# Side-chain swaps in a minibinder against a bacteriophage protein

The binder covered one face of a long helix in the target, a bacteriophage protein from Enterobacterales. Leucine, valine and alanine formed a hydrophobic stripe there, interrupted by asparagines and bordered by charged residues.

Target: MAGKEQKWMLTHDSHELKKGEVYKGETLPLWLVGKAIPVSDQVLEVATPGDLQKLQADLDEASGKVEALTADNAKLAGENAQLQADLDEAQKQIDELKKKAK

Starting binder, 63 residues: PSTAEILRAFAEAAAAHPPESPEEELGFDRRSERALRRNFERMERERDRLRRRIERLRRRPGS

Folding the sequences together gives this model.
């Protein structure tokens, strides 16, 4: 497997590299052991652990809002259906009274 | 479209193209939230319209 470049993202500041920076090399240097995690190219644009926690929190919040709005939408649709039925019945009664008077 | 059609469309879209990452799931949820909020506001206006029509029918003509 010689010659394959690998990448690590720093989880701590180390020397002149900062948390979140990417180190590239064939092996992880000893001065970065315990201070960097392996990453793939697909993940390099990717969040730190704190960013992942925030993303999960944002997702939980958005999912909760969707659930609440879904329930609110269903409830209000039911209320409007009942109001429409009440209106239709009232109109029917008025129409019958008009026929009777004529 | 009806509220039932909107809710069904969201379920069908999620089933047809499940999100492949948390970022895609968040985007879908945020789009869903916006659409549901718009539909709720539309239904609030319809509720108010229906209430006004019912009130007009309950008034006695010529009183």
């Amino acid at each position: 497997m010689a010659g394959k470049e690998q990448k690590w993202m720093l989880t701590h500041d180390s020397h002149e590299l900062k948390k979140g920076e990417v180190y590239k090399g064939e092996t992880l240097p000893l001065w970065l052991v315990g201070k960097a995690i392996p990453v793939s190219d697909q993940v390099l644009e990717v969040a730190t652990p704190g960013d992942l926690q925030k993303l999960q929190a944002d997702l939980d919040e958005a999912s909760g809002k969707v659930e609440a709005l879904t329930a609110d939408n269903a409830k209000l649709a039911g209320e409007n259906a009942q109001l429409q039925a009440d209106l239709d019945e009232a109109q029917k009664q008025i129409d019958e009274l008009k026929k009777k008077a004529k | 479209p009806s509220t039932a059609e909107i809710l069904r469309a969201f379920a069908e879209a999620a089933a047809a193209h499940p999100p492949e990452s948390p970022e895609e799931e968040l985007g879908f949820d945020r789009r869903s939230e916006r659409a549901l909020r718009r539909n709720f506001e539309r239904m609030e206006r319809e509720r108010d319209r229906l209430r006004r029509r019912i009130e007009r029918l309950r008034r006695r003509p010529g009183s």

All structures and binding effects came from computation, not measurement. Swapped residues always belong to the binder, and the residues they touch belong to the target. The starting design served as the first lead.

## Round 1

Alanine went in place of Leu57, which lay against Leu87 and Ile94, and serine in place of Gly62, a loop residue without lasting contact. Together, the swaps appeared to strongly disfavor predicted binding. No reliable pose emerged to show why.

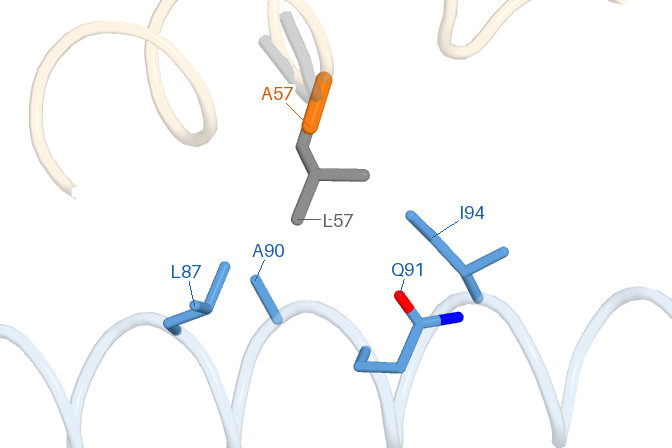
Alanine in place of Leu57, overlaid on the earlier pose near Leu87 and Ile94, with the old side chain gray, the new one orange and target residues blue. Here and below, any dashes link polar atoms that lie close in one sampled model; some don't hold up in repeat predictions, and the text doesn't count them.

## Round 2

The binder received leucine in place of Ile54, which touched Leu83 and Leu87, and glutamine in place of Arg58, which had no regular partner. Severe impairment of binding was predicted. The binder's placement was uncertain, leaving these mild substitutions' effect unexplained.

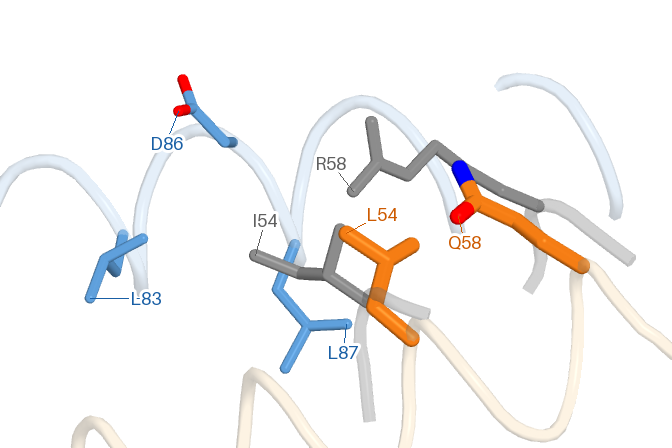
Leucine and glutamine in place of Ile54 and Arg58, overlaid on the earlier pose near Leu83 and Leu87.

## Round 3

Phenylalanine in place of Leu26, which met Asp58 and Leu59, came with aspartate in place of Glu44, which grazed Leu76. The complex was expected to be much less stable. No trustworthy arrangement was found, though the ring may have been too bulky.

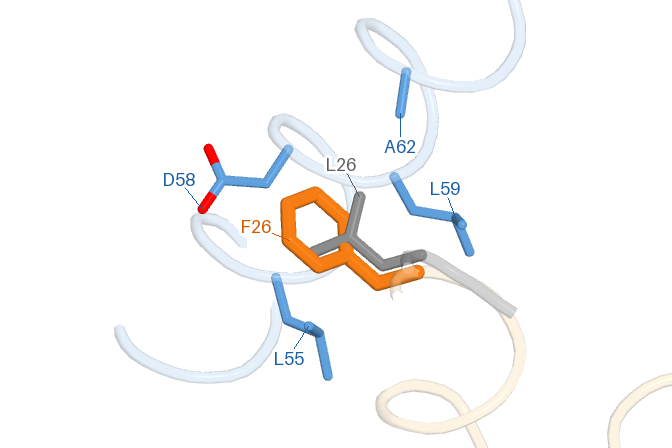
Phenylalanine in place of Leu26, near Asp58 and Leu59.

## Round 4

Proline went in place of Phe40, which covered Asp72, Asn73 and Leu76. Arginine went in place of Met43, which touched Asn73, Leu76 and Ala77 and shared a backbone hydrogen bond with Asn80.

The pair appeared highly unfavorable for modelled binding, and the pose was unresolved. Proline probably disrupted the helix, while arginine may have put charge where a nonpolar chain fitted.

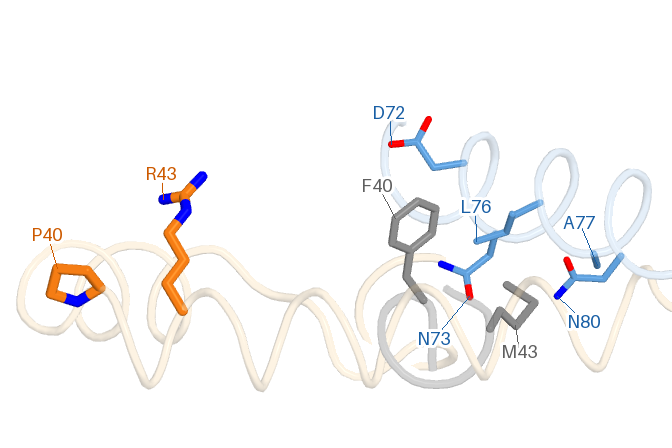
Proline and arginine in place of Phe40 and Met43, overlaid on the earlier pose near Asn73 and Leu76.

## Round 5

The binder took leucine in place of Asp29, which touched Ala62 and hydrogen-bonded to Ser63, and alanine in place of Leu57, the neighbor of Leu87 and Ile94. Predicted binding was enhanced, and this became the current lead.

Leu29 nestled against Ala62, Ser63 and Val66, Ala57 only brushed Ala90 and Ile94, and the binder's Glu44 settled onto Leu76. Exchanging a charge for a hydrophobic group beside the stripe plausibly helped, although neither swap was tested alone.

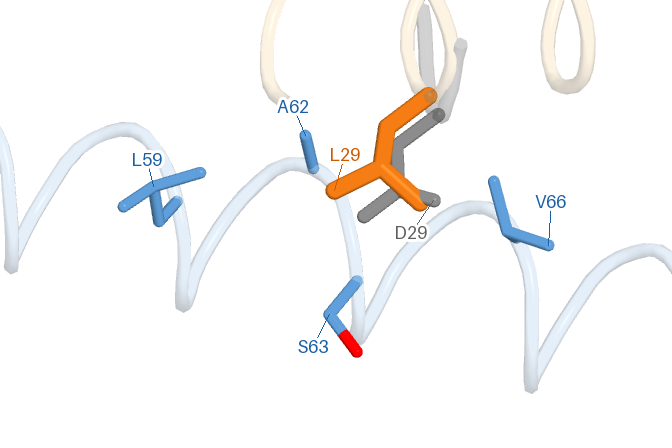
Leucine in place of Asp29, near Ala62, Ser63 and Val66.

## Round 6

Leucine went in place of Glu25, which touched Leu59, and histidine in place of Leu26, which touched Asp58 and Leu59. The modelled complex was less stable than the current lead's. Both new residues reached Leu59, but position 26 lost Asp58, and polar histidine may have suited this patch poorly.

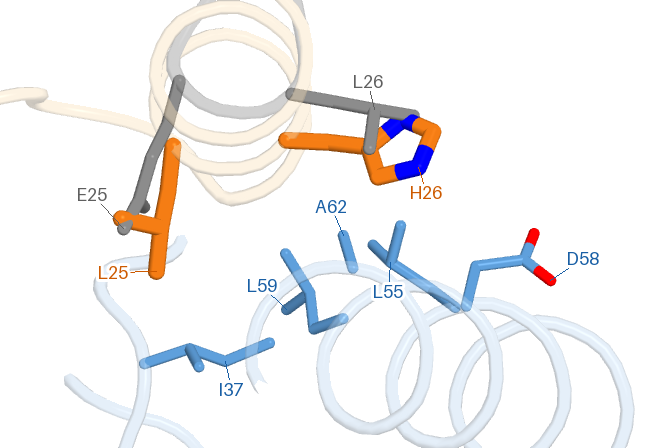
Leucine and histidine in place of Glu25 and Leu26, near Asp58 and Leu59.

## Round 7

Arginine in place of Glu33, which lay along Lys65 and Leu69, accompanied leucine in place of Phe40, which covered Asp72, Asn73 and Leu76. The combination appeared to weaken predicted binding greatly.

Both positions kept their partners. The binder's Leu36 lost Val66, while its Arg47 reached Glu79 and its Arg51 formed a salt bridge there. Repulsion between Arg33 and the target's Lys65 was one possible cause.

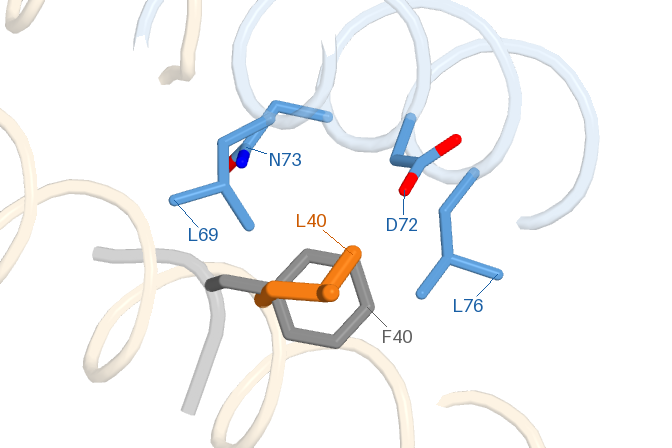
Leucine in place of Phe40, near Asp72, Asn73 and Leu76.

## Round 8

Isoleucine went in place of both Leu29, which met Ala62, Ser63 and Val66, and the binder's own Ser63, a free loop residue. No net effect on binding was predicted, and the current lead stayed. Ile29 retained only Ala62 and Ile63 found no steady partner, suggesting that the lost contacts were dispensable here.

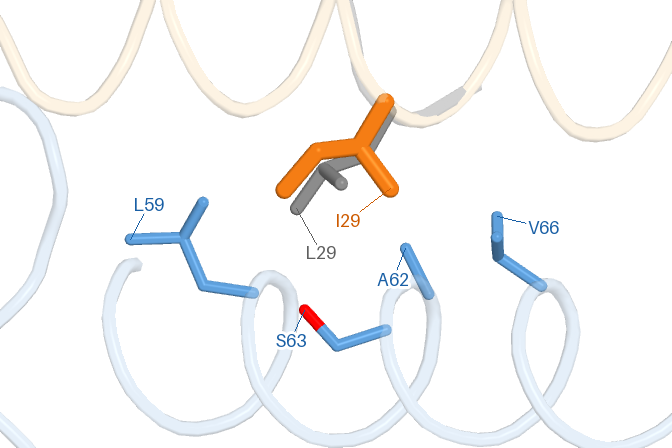
Isoleucine in place of Leu29, with the old binder overlaid on the new pose near Ala62 and Val66.

## Round 9

Aspartate went in place of Leu36, which rested on Val66 and Leu69 with a backbone hydrogen bond to Asn73. Tyrosine went in place of Gly62, which skimmed Ile94. The complex was expected to be far less stable, and no dependable pose resulted. Burying a carboxylate against the hydrophobic stripe was probably costly.

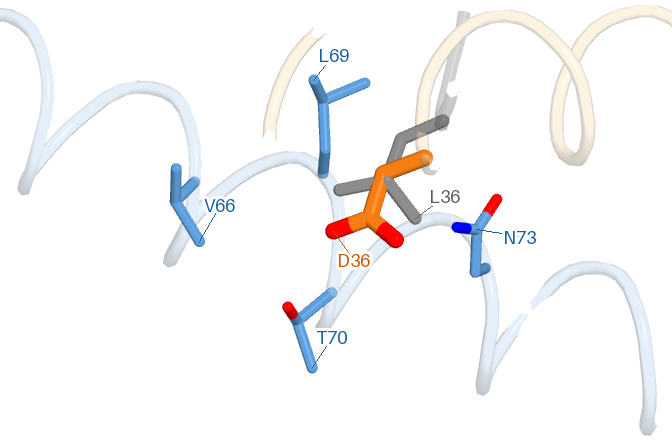
Aspartate in place of Leu36, near Val66 and Leu69.

## Round 10

Asparagine went in place of Glu33, beside Lys65 and Leu69, and lysine in place of Phe40, over Asp72, Asn73 and Leu76. Together they appeared to disfavor computed binding.

The binder shifted. Asn33 hydrogen-bonded to Asp72 and Asn73, while Lys40 made a salt bridge with Glu79, a backbone hydrogen bond with Asn80 and contact with Leu83. These mostly polar links apparently did not repay the lost packing.

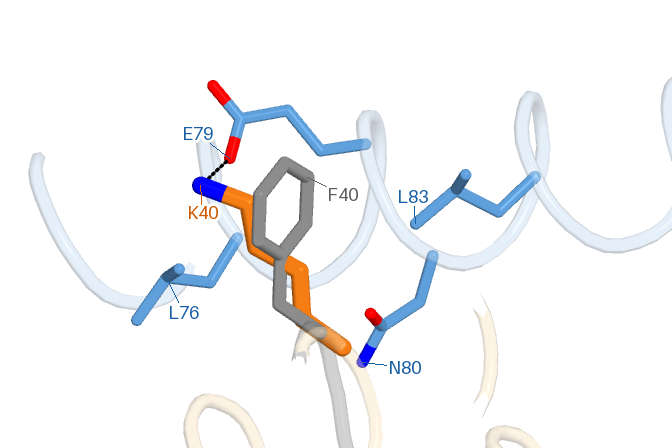
Lysine in place of Phe40, with the old binder overlaid on the new pose near Glu79 and Leu83.

## Round 11

The binder received isoleucine in place of Thr3, which touched Asn73, and valine in place of Leu29, which met Ala62, Ser63 and Val66. Predicted binding was impaired.

Ile3 just grazed Ala77, Val29 kept only Ala62, and the binder's Leu7 and Glu33 lost Thr70 and Leu69, respectively. Since Ile29 had been tolerated with the same single partner, the wider loosening seemed the likelier cause.

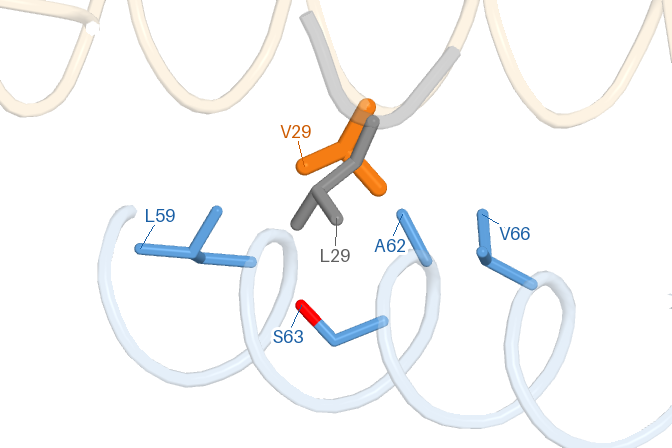
Valine in place of Leu29, near Ala62 and Val66.

## Round 12

Leucine in place of Phe40, over Asp72, Asn73 and Leu76, was paired with arginine in place of Glu46, which brushed Asn80. The modelled complex was about as stable as before, and the current lead stayed.

Leu40 kept those partners, and Arg46 hydrogen-bonded to Gln84. This cast suspicion on Arg33 in round 7, unless Arg46 masked a cost of Leu40.

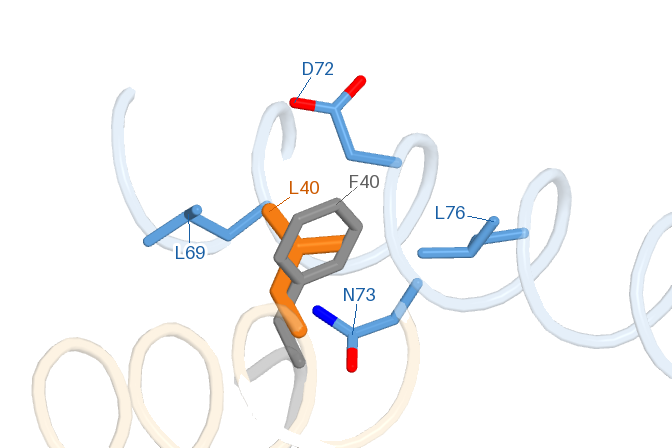
Leucine in place of Phe40, near Leu69, Asp72 and Leu76.

## Round 13

Leucine went in place of Glu25, next to Leu59, and lysine in place of Leu26, next to Asp58 and Leu59. The pair appeared to harm predicted binding severely.

Lys26 formed a salt bridge with Asp58 but left Leu59. Leu25 touched Leu59 and Ile37, and the binder also reached Pro38 and Ser40 while its Leu7 lost Thr70. Position 26 seemed to need hydrophobic packing more than charge pairing, although Leu25, shared with round 6, could also have been responsible.

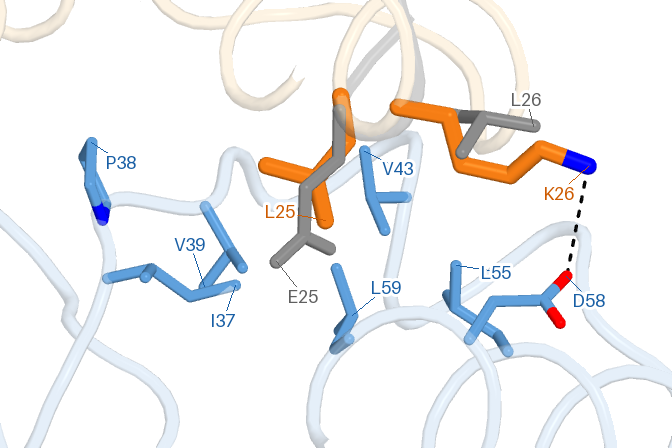
Leucine and lysine in place of Glu25 and Leu26, with the old binder overlaid on the new pose near Ile37, Asp58 and Leu59.

## Round 14

The binder took lysine in place of Glu46 and alanine in place of Gly62, which had lightly touched Asn80 and Ile94, respectively. Computed binding was essentially unchanged, so neither swap was kept. Lys46 still skimmed Asn80 and Ala62 had no lasting partner, consistent with both being peripheral.

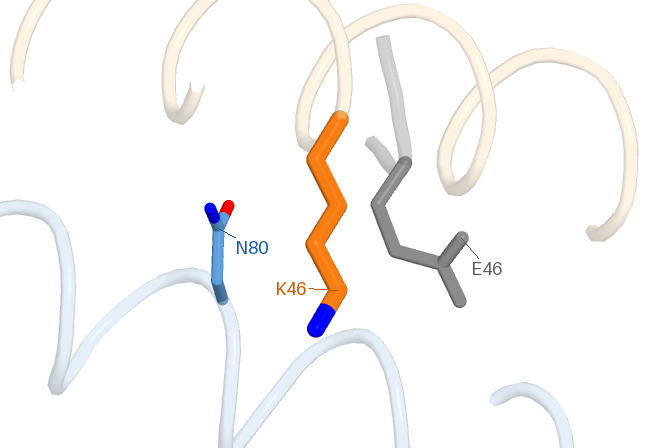
Lysine in place of Glu46, near Asn80.

## Round 15

Alanine went in place of Pro22, which rested on Leu55, and leucine in place of Arg47, which spanned Leu76 and Leu83. The complex was predicted to be much less stable.

In an altered pose, the binder's Ala22 grazed Ala62 and Val66, and Leu47 met Asp86 and Leu87. One or both original residues may have helped align the helices.

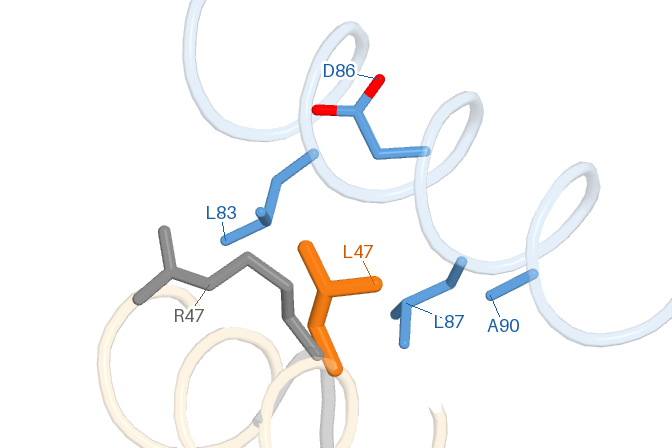
Leucine in place of Arg47, with the old binder overlaid on the new pose near Asp86 and Leu87.

## Round 16

Leucine went in place of both Ser32, which brushed Val66, and Ile54, which touched Leu83, Asp86 and Leu87. Together they appeared to favor predicted binding, and both were kept.

Leu32 sat against Val66, Leu54 retained Asp86 and Leu87, and the binder's Leu7 lost Thr70. Fuller hydrophobic cover of Val66 was a plausible reason, though the swaps were not separated.

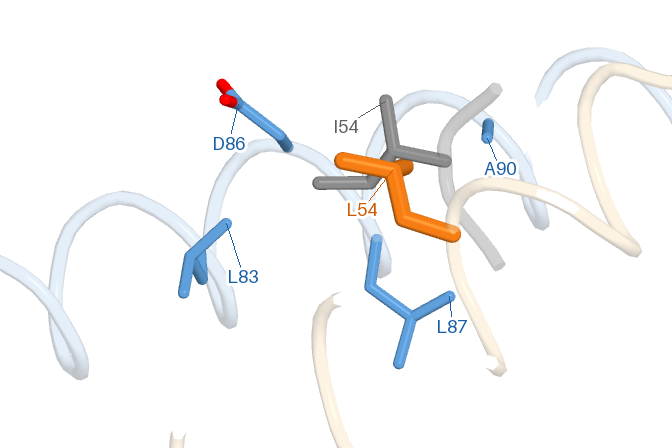
Leucine in place of Ile54, near Leu83, Asp86 and Leu87.

## What the predictions favored

The best design came from round 16. It carried Leu29, Leu32, Leu54 and Ala57, had a confidently modelled interface and was predicted to bind far better than the start.

Final binder: PSTAEILRAFAEAAAAHPPESPEEELGFLRRLERALRRNFERMERERDRLRRRLERARRRPGS

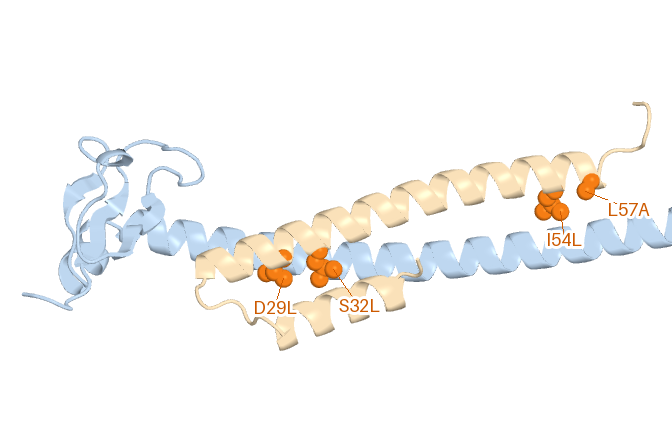
The whole final complex, with the target pale blue, the binder pale orange and side chains differing from the start as orange spheres.

The predictions favored continuous nonpolar cover of the target's stripe, supplied mainly by the binder's second helix. Its Pro22 and Leu26 covered Leu55 and Leu59, and its leucines at 29, 32 and 36 covered Ala62 through Leu69. Phe40 and Met43 lay over Leu76, while Leu50 and Leu54 reached Leu83 and Leu87. Isoleucine seemed tolerable at binder position 29, and leucine at 40.

Polar or long charged side chains suited the interruptions and edges: the binder's Thr3 and Asn39 hydrogen-bonded to Asn73, its Glu33 lay beside Lys65, and its Arg47 rested on Leu76.

The predictions argued against proline in mid-helix, charge at binder positions 26, 36, 40 or 43, and arginine facing the target's Lys65. New salt bridges did not rescue designs that lost packing. Because all swaps came in pairs, these preferences remained inferences, and Leu54 and Ala57 each appeared in both an improved and a much poorer design.